Redesigning a nanobody against an AsnC family transcriptional regulator

The target, an AsnC family transcriptional regulator: MDPTNRRLLELLSENSRQSATALGKTLGLSRTAVQDRIAKLEYSGVIAGYTAVLNVQEEDIEALISVEILGRPCLPVLKSLKGLQGVIKVLSLAGAVDAVVWVKVPSTKALTQLVDKIAEDQRIGAVQSQVILNDL

The starting nanobody, numbered sequentially along the chain: QVQLVESGGGLVQAGGSLRLSCTASGRTSDIYKMAWFRQAPGKEREFLATVKWSSGSTYYMDSVKGRFTISRDKGKNTVYLQMDSLKPEDTAVYYCTAYSRSYQYYAYWGQGTQVTVSS

Here is the predicted structure of the unmutated complex.
């Protein structure tokens, strides 16, 4: 990757709302050159999108749920976990813990209900949850 | 605290049948589901079948499906494993276990009962 594009991407990662003129001043480029570079990075998919970082107090609880699965194959169980409400991601793992499930739920009561729902599958041998205290 | 006591193991000829029993005592309200595992010498412990305590619904591993039947009697706090068409490969120590509601894993284990299937 060309060094100028790498620097442009770093600046955009810090603040994507900067004007092309401001980015050009930093990079030693014209406004038009910056716009062209950004357009090419978007078209190629190197810039996959933009998002807002919100400063909104969330009451939701996030947790990692470790799951042991009895028997094989694991995949049908993992797919059923992926479909449960509150599940953000399912990570299949090697070793004694067969998967970790990242969840976001509105309360500790909802977390308990989700753990119980996971345990309803007869192929589940263990379900252990760890509440995420901070995302640093 | 839950204690589990197995019975019904023994020596049987190939093609024969045995019925294992496992009685739970103590804080049995903590039991969500019960299961049977087995372990042959030099092998890893193998899950066989499970039954949900409240509904009685069952699940079987392919290795025993059609030959073994798990059931439970809530009034007696007992789970059973009916084993039919036994093969020498079924020789193992059989363990009863209970899945804890509070711990969310198979926390309670019996001491095991020996099943030996002679050819």
């Amino acid at each position: 990757m060309d060094p100028t594009n790498r620097r442009l991407l770093e600046l955009l990662s810090e603040n994507s709302r900067q004007s092309a003129t401001a980015l050009g001043k930093t990079l030693g480029l014209s406004r038009t050159a910056v716009q062209d570079r950004i357009a090419k990075l978007e078209y190629s998919g190197v810039i996959a999108g933009y998002t807002a970082v919100l400063n909104v107090q969330e009451e939701d609880i996030e947790a990692l749920i470790s799951v042991e699965i009895l028997g094989r194959p694991c995949l049908p169980v993992l797919k059923s976990l992926k479909g449960l409400q509150g599940v953000i991601k399912v990570l299949s793992l090697a070793g004694a813990v067969d998967a970790v499930v990242w969840v976001k739920v509105p309360s500790t009561k909802a977390l308990t209900q989700l753990v119980d729902k996971i345990a309803e599958d007869q192929r589940i041998g263990a379900v252990q949850s760890q509440v995420i205290l901070n995302d640093l | 605290q839950v204690q589990l006591v197995e019975s019904g193991g023994g020596l049987v000829q190939a093609g024969g049948s045995l019925r294992l029993s496992c009685t739970a005592s103590g804080r049995t309200s903590d039991i969500y589901k019960m299961a049977w595992f087995r372990q042959a010498p030099g092998k890893e412990r193998e899950f066989l079948a499970t039954v949900k305590w409240s509904s009685g619904s069952t699940y079987y591993m392919d290795s025993v499906k059609g030959r073994f039947t798990i059931s439970r009697d809530k009034g007696k706090n007992t789970v059973y494993l009916q084993m039919d068409s036994l093969k020498p490969e079924d020789t193992a120590v059989y363990y009863c276990t209970a899945y804890s509601r509070s711990y969310q894993y198979y926390a309670y284990w019996g001491q095991g009962t020996q099943v030996t299937v002679s050819s």

All structures here, and all verdicts on whether binding rises, falls or holds steady, are computed rather than measured.

1. The binder's Tyr32 in CDR1 rests against target Ala119 and Glu120, and its Tyr99 in CDR3 against Ala119 and Gly125. What do Tyr32→Trp and Tyr99→His do together? They are predicted to weaken binding, so the starting design remains the template, the best design so far. Trp32 keeps both partners, but the smaller His99 loses Ala119, and binder Gln104 trades its hydrogen bonds to target Asp116 and Val127 for contacts farther along the chain. Either replacement could be responsible.

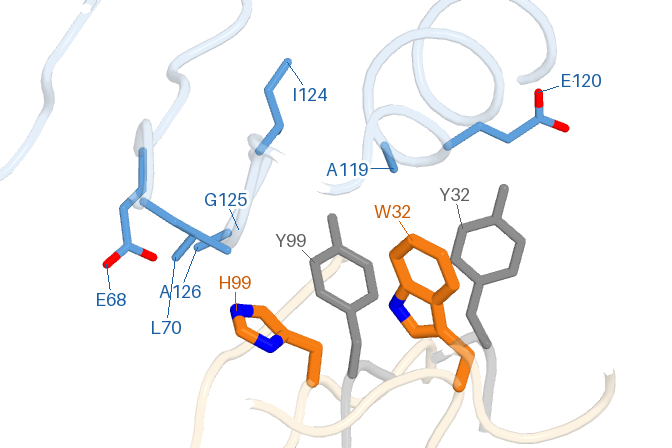
Tyr32→Trp and Tyr99→His near target Ala119, Glu120 and Gly125, with old side chains gray, new ones orange and target residues blue. Throughout, dashed lines are the polar contacts of just the one model drawn; the text goes by what most predictions agree on, which may be fewer bonds.

2. Binder Val51 in CDR2 only grazes target Gln122, whereas Gln104 in CDR3 touches target Val115 and Val127, hydrogen-bonds to Asp116 and pairs backbones with Val127. How do Val51→Glu and Gln104→Gly fare? They come out far behind in the prediction, with no reliable placement on the target. Glycine may loosen the loop as well as removing side-chain contacts, though the new charge at 51 could also matter.

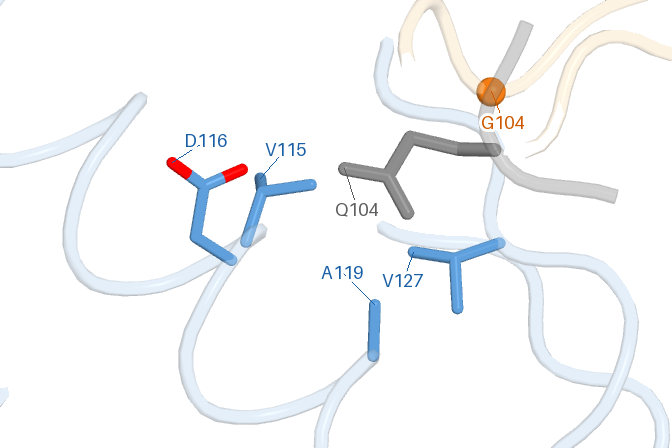
Gln104→Gly beside target Val115, Asp116 and Val127.

3. Binder Tyr105 in CDR3 lies on target Ala126, next to where Tyr99 meets Ala119 and Gly125. What follows from Tyr99→Ser with Tyr105→Val? Predicted binding weakens sharply. No dependable complex emerges, perhaps because two short side chains cannot cover the target's strand as the rings do.

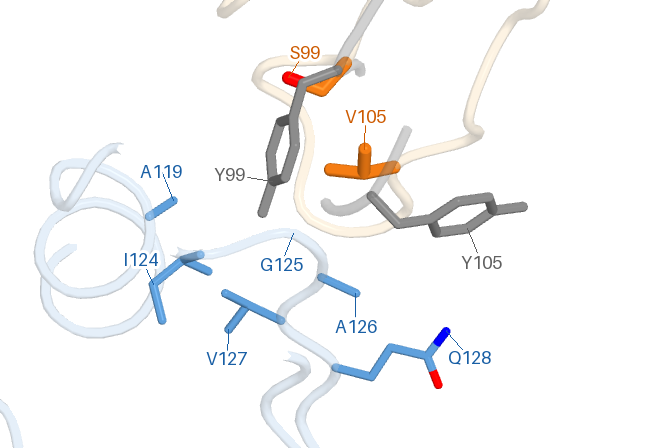
Tyr99→Ser and Tyr105→Val overlaid on the template's pose, near target Ala119, Gly125 and Ala126.

4. Binder Ser57 in CDR2 hydrogen-bonds to target Gln122 through both backbone and side chain. What about Ser57→Trp? This replacement is predicted to be severely damaging. The binder's position becomes uncertain, plausibly because the bulky indole removes the hydroxyl and crowds the target's loop.

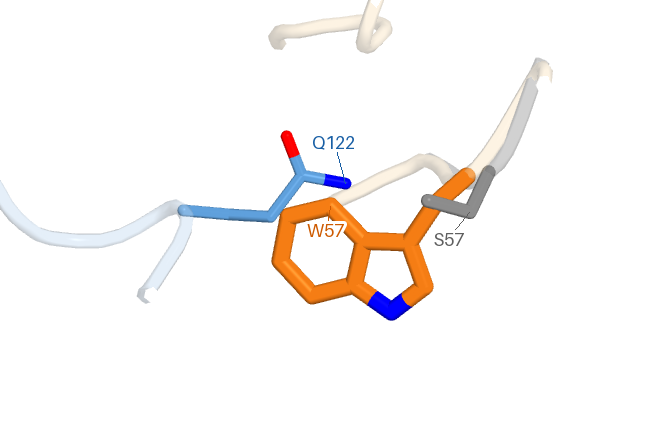
Ser57→Trp overlaid on the template's pose, beside target Gln122.

5. Binder Thr50 in CDR2 touches target Gln122, while Gln104 engages Val115, Asp116 and Val127. What happens with Thr50→Glu and Gln104→Lys? The variant falls far behind in the prediction and has no convincing docked arrangement. Lysine might seem suited to Asp116, but both replacements put charges where shedding water could be costly, and their effects cannot be separated.

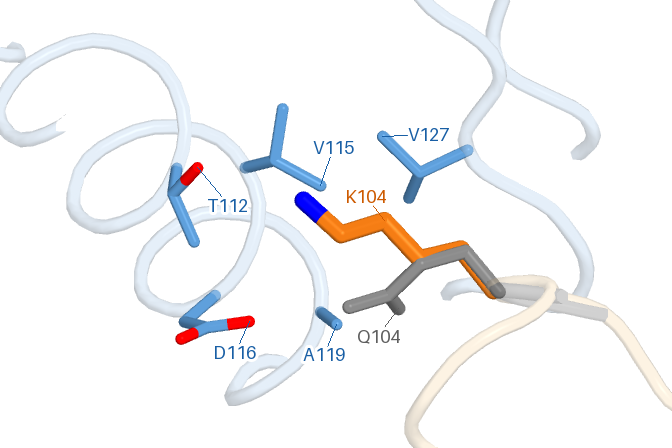
Gln104→Lys overlaid on the template's pose, near target Val115, Asp116 and Val127.

6. Suppose Ser57→Thr, at the hydrogen bonds to target Gln122, accompanies Tyr99→His, over target Ala119 and Gly125. Which way does binding move? It is predicted to weaken. Thr57 keeps only the backbone bond and His99 loses Ala119. The binder shifts, and its Arg101 gains a salt bridge to target Asp116, which apparently cannot offset these losses and reduced packing on Glu120 and Val115.

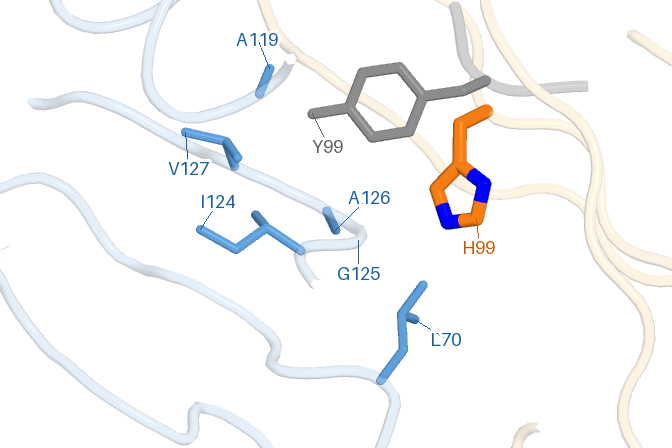
Tyr99→His near target Ala119, Ile124 and Gly125.

7. Binder Lys52 in CDR2 lies against target Glu120 and Gln122 and hydrogen-bonds to the Glu120 backbone. What does Lys52→Pro do? It is predicted to strengthen binding, and this design becomes the template. Pro52 touches only Gln122, and binder Ser57 loses its backbone bond. However, binder Thr50 gains a hydrogen bond to Gln122, and Tyr32 gains one to the target's Asp116 backbone. A compact, rigid residue may help its neighbours settle onto the target.

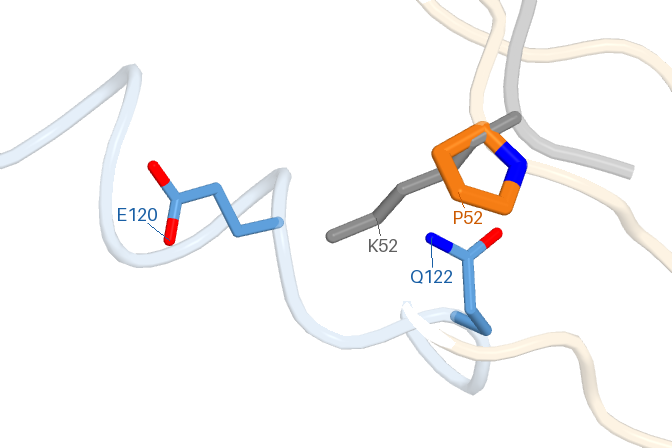
Lys52→Pro beside target Glu120 and Gln122.

8. The binder's Tyr99 and Tyr105 still cover target Ala119, Gly125 and Ala126. How do Tyr99→Asp and Tyr105→Gln compare? They are predicted to be highly damaging, leaving no trustworthy pose. A carboxylate probably sits poorly against small nonpolar residues and backbone carbonyls, although this round does not isolate it.

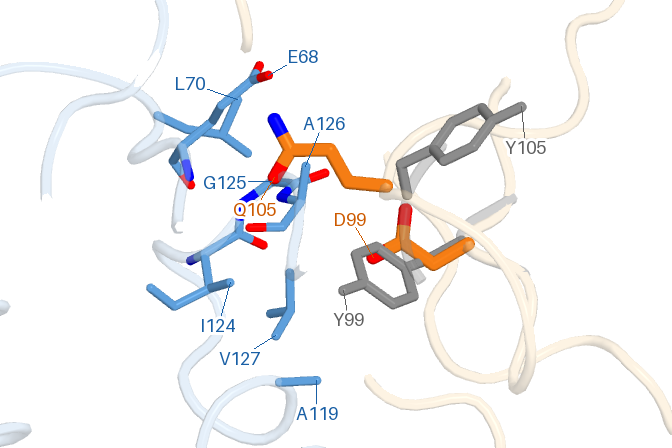
Tyr99→Asp and Tyr105→Gln overlaid on the template's pose, near target Ala119, Gly125 and Ala126.

9. Binder Tyr32 bonds to the target's Asp116 backbone and touches Ala119 and Glu120, while Tyr59 in CDR2 leans on target Gln122 and Arg123. What comes of Tyr32→Lys with Tyr59→Phe? The pair comes out ahead in the prediction, and both enter the template. The contacts are unchanged, so they do not explain the gain. Lysine may complement the acidic helix, or phenylalanine may pack without the cost of burying a hydroxyl.

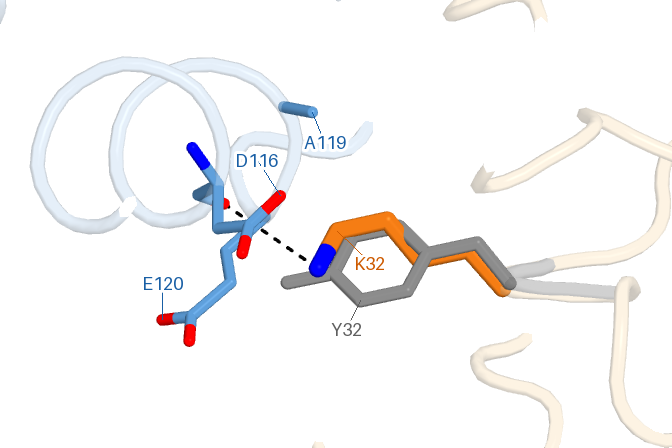
Tyr32→Lys beside target Asp116, Ala119 and Glu120.

10. What is the effect of Tyr105→Phe, where the binder's ring meets target Ala126? It is predicted to be tolerated, with essentially no change, and the template keeps tyrosine. Phe105 makes the same contact, suggesting that the hydroxyl contributes little.

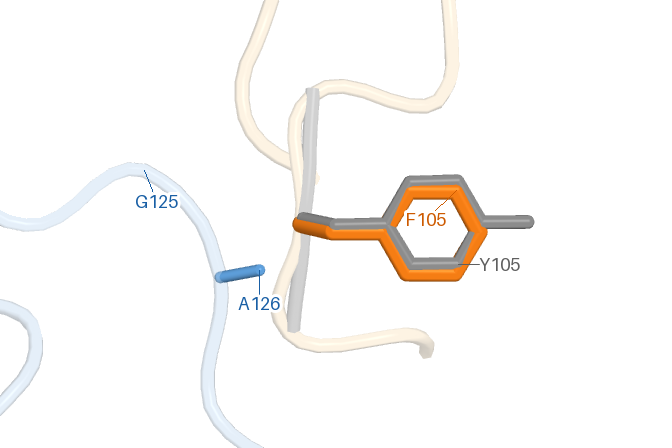
Tyr105→Phe beside target Gly125 and Ala126.

11. Binder Lys33 in CDR1 hydrogen-bonds to the backbones of target Ala119, Asp121 and Ile124, and Phe59 rests on Gln122 and Arg123. Where do Lys33→Met and Phe59→Gln leave the design? It lands far behind in the prediction, without a well-defined complex. Methionine resembles lysine in shape but cannot donate hydrogen bonds to carbonyls. That is a likely cause, though losing the ring at 59 may contribute.

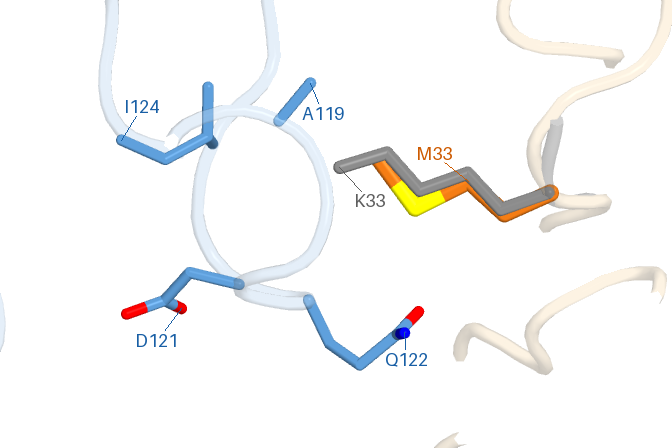
Lys33→Met overlaid on the template's pose, near target Ala119, Asp121 and Ile124.

12. Binder Thr50 touches and hydrogen-bonds to target Gln122, and Tyr105 sits on Ala126. What do Thr50→Ser and Tyr105→Arg bring? They are predicted to be advantageous, and both are carried forward. Ser50 keeps the hydrogen bond with less packing, Arg105 still meets Ala126, and binder Tyr106 gains a backbone-to-backbone bond with target Gly125. CDR3 may now lie better along the strand, through either replacement or both.

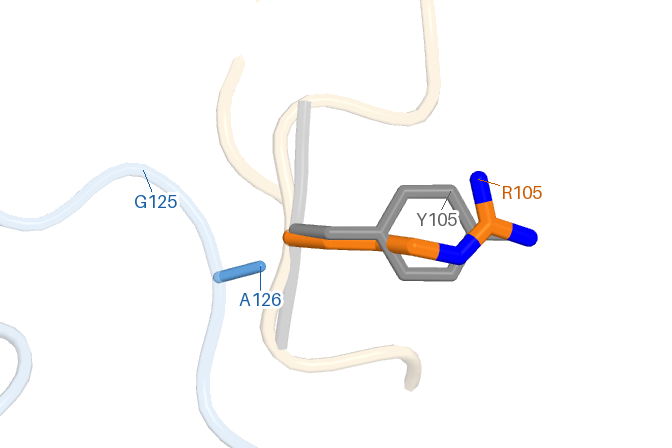
Tyr105→Arg beside target Gly125 and Ala126.

13. With binder Tyr99 spanning target Ala119 and Gly125, what does Tyr99→His do alone? It is predicted to weaken binding greatly. His99 gains a hydrogen bond to the Gly125 backbone but loses Ala119, and binder Tyr106 loses its own bond to Gly125. The larger ring's reach from helix to strand seems worth more than the new polar contact.

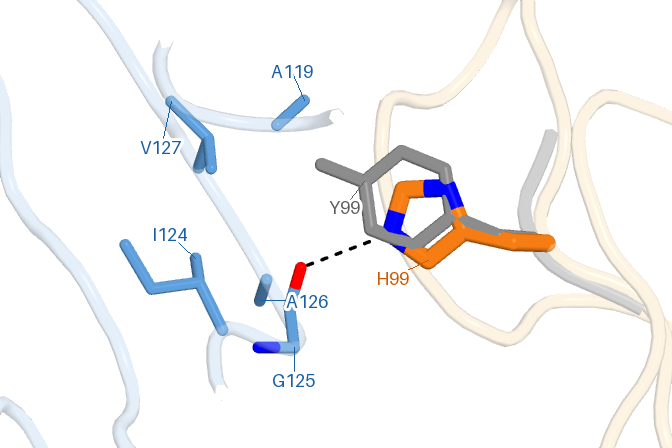
Tyr99→His near target Ala119, Gly125 and Ala126.

14. Binder Pro52 touches only target Gln122. How does Pro52→Tyr fare? The prediction puts it far behind the template. Tyr52 adds packing on target Glu120 and bonds to the Glu120 and Asp121 backbones, and binder Ser57 regains its backbone bond, but Lys32 loses its bond to target Asp116. The extra contacts may come at the expense of the fit that proline allows.

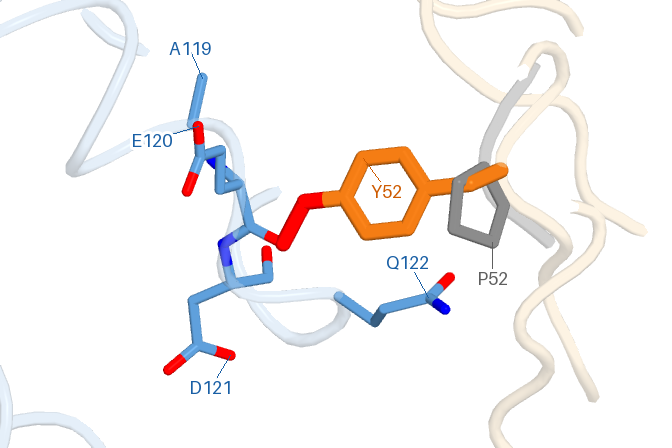
Pro52→Tyr beside target Glu120, Asp121 and Gln122.

15. Binder Ser50 hydrogen-bonds to target Gln122, and Phe59 lies across Gln122 and Arg123. What results from Ser50→Tyr with Phe59→Leu? The combination is predicted to be very damaging, and the binder cannot be placed with confidence. Tyrosine may fill space that Gln122 needs, while leucine lacks a flat face for packing.

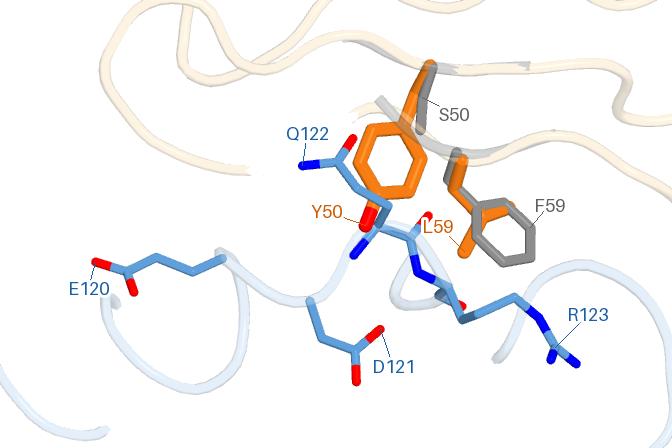
Ser50→Tyr and Phe59→Leu overlaid on the template's pose, near target Gln122 and Arg123.

16. Binder Lys32 meets target Asp116, Ala119 and Glu120, while Phe59 covers Gln122 and Arg123. What of Lys32→Glu with Phe59→Ile? Predicted binding drops steeply, with no clear binding geometry. Glutamate is probably repelled by the helix's acidic residues, but branched isoleucine may also be a poor substitute for the ring.

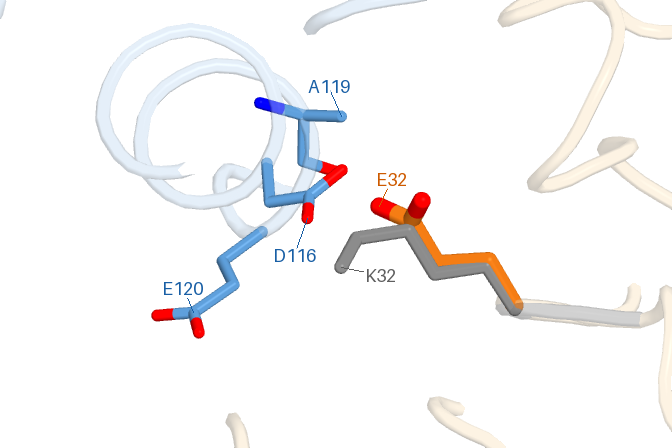
Lys32→Glu overlaid on the template's pose, near target Asp116, Ala119 and Glu120.

17. Binder Lys32 bonds to the target's Asp116 backbone and lies along Ala119 and Glu120. What does Lys32→Gly do? It comes out behind in the prediction. Gly32 makes no lasting target contact, although binder Ser57 recovers its backbone bond to Gln122. This position appears to benefit from a side chain long enough to reach the helix.

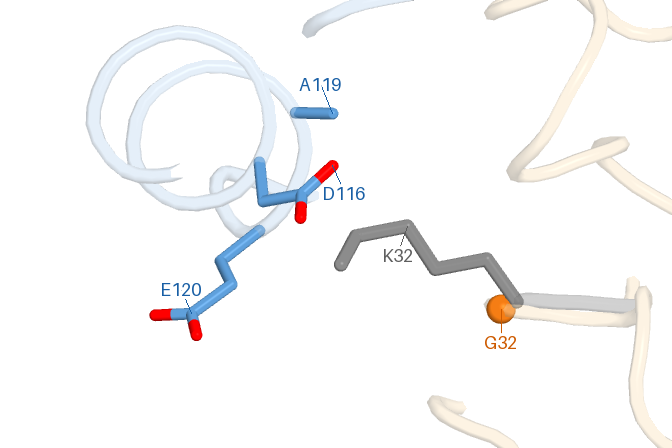
Lys32→Gly beside target Asp116, Ala119 and Glu120.

The best design is the template from round 12, carrying Tyr32→Lys, Thr50→Ser, Lys52→Pro, Tyr59→Phe and Tyr105→Arg. It comes out far ahead of the start in the prediction, with a confidently modelled interface.

Its sequence: QVQLVESGGGLVQAGGSLRLSCTASGRTSDIKKMAWFRQAPGKEREFLASVPWSSGSTFYMDSVKGRFTISRDKGKNTVYLQMDSLKPEDTAVYYCTAYSRSYQRYAYWGQGTQVTVSS

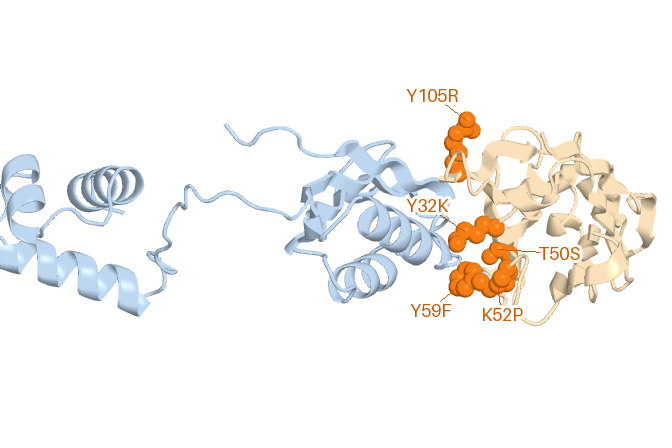
The final complex, with the target pale blue, the binder pale orange and side chains that differ from the start as orange spheres.

Against the target's acidic helix and the loop after it, the predictions favor a long side chain such as lysine at binder position 32, and Lys33 donating hydrogen bonds to backbone carbonyls. Around target Gln122 they favor small hydroxyl-bearing residues at 50 and 57, proline at 52 and an aromatic ring at 59.

Along the target's Gly125 to Val127 strand, they favor keeping binder Tyr99 and the backbone pairing of Gln104 and Tyr106, while position 105 accepts tyrosine, phenylalanine or arginine. The binder's framework adds nonpolar contacts, Phe37 and Phe47 on target Leu70 and Met61 on Gly71, though no round tests them.

Single replacements argue against glycine at 32, bulky rings at 52 or 57, and histidine at 99. Paired replacements argue, less directly, against acidic residues at 32, 50, 51 or 99, bulk at 50, and giving up Lys33, Gln104 or the ring at 59.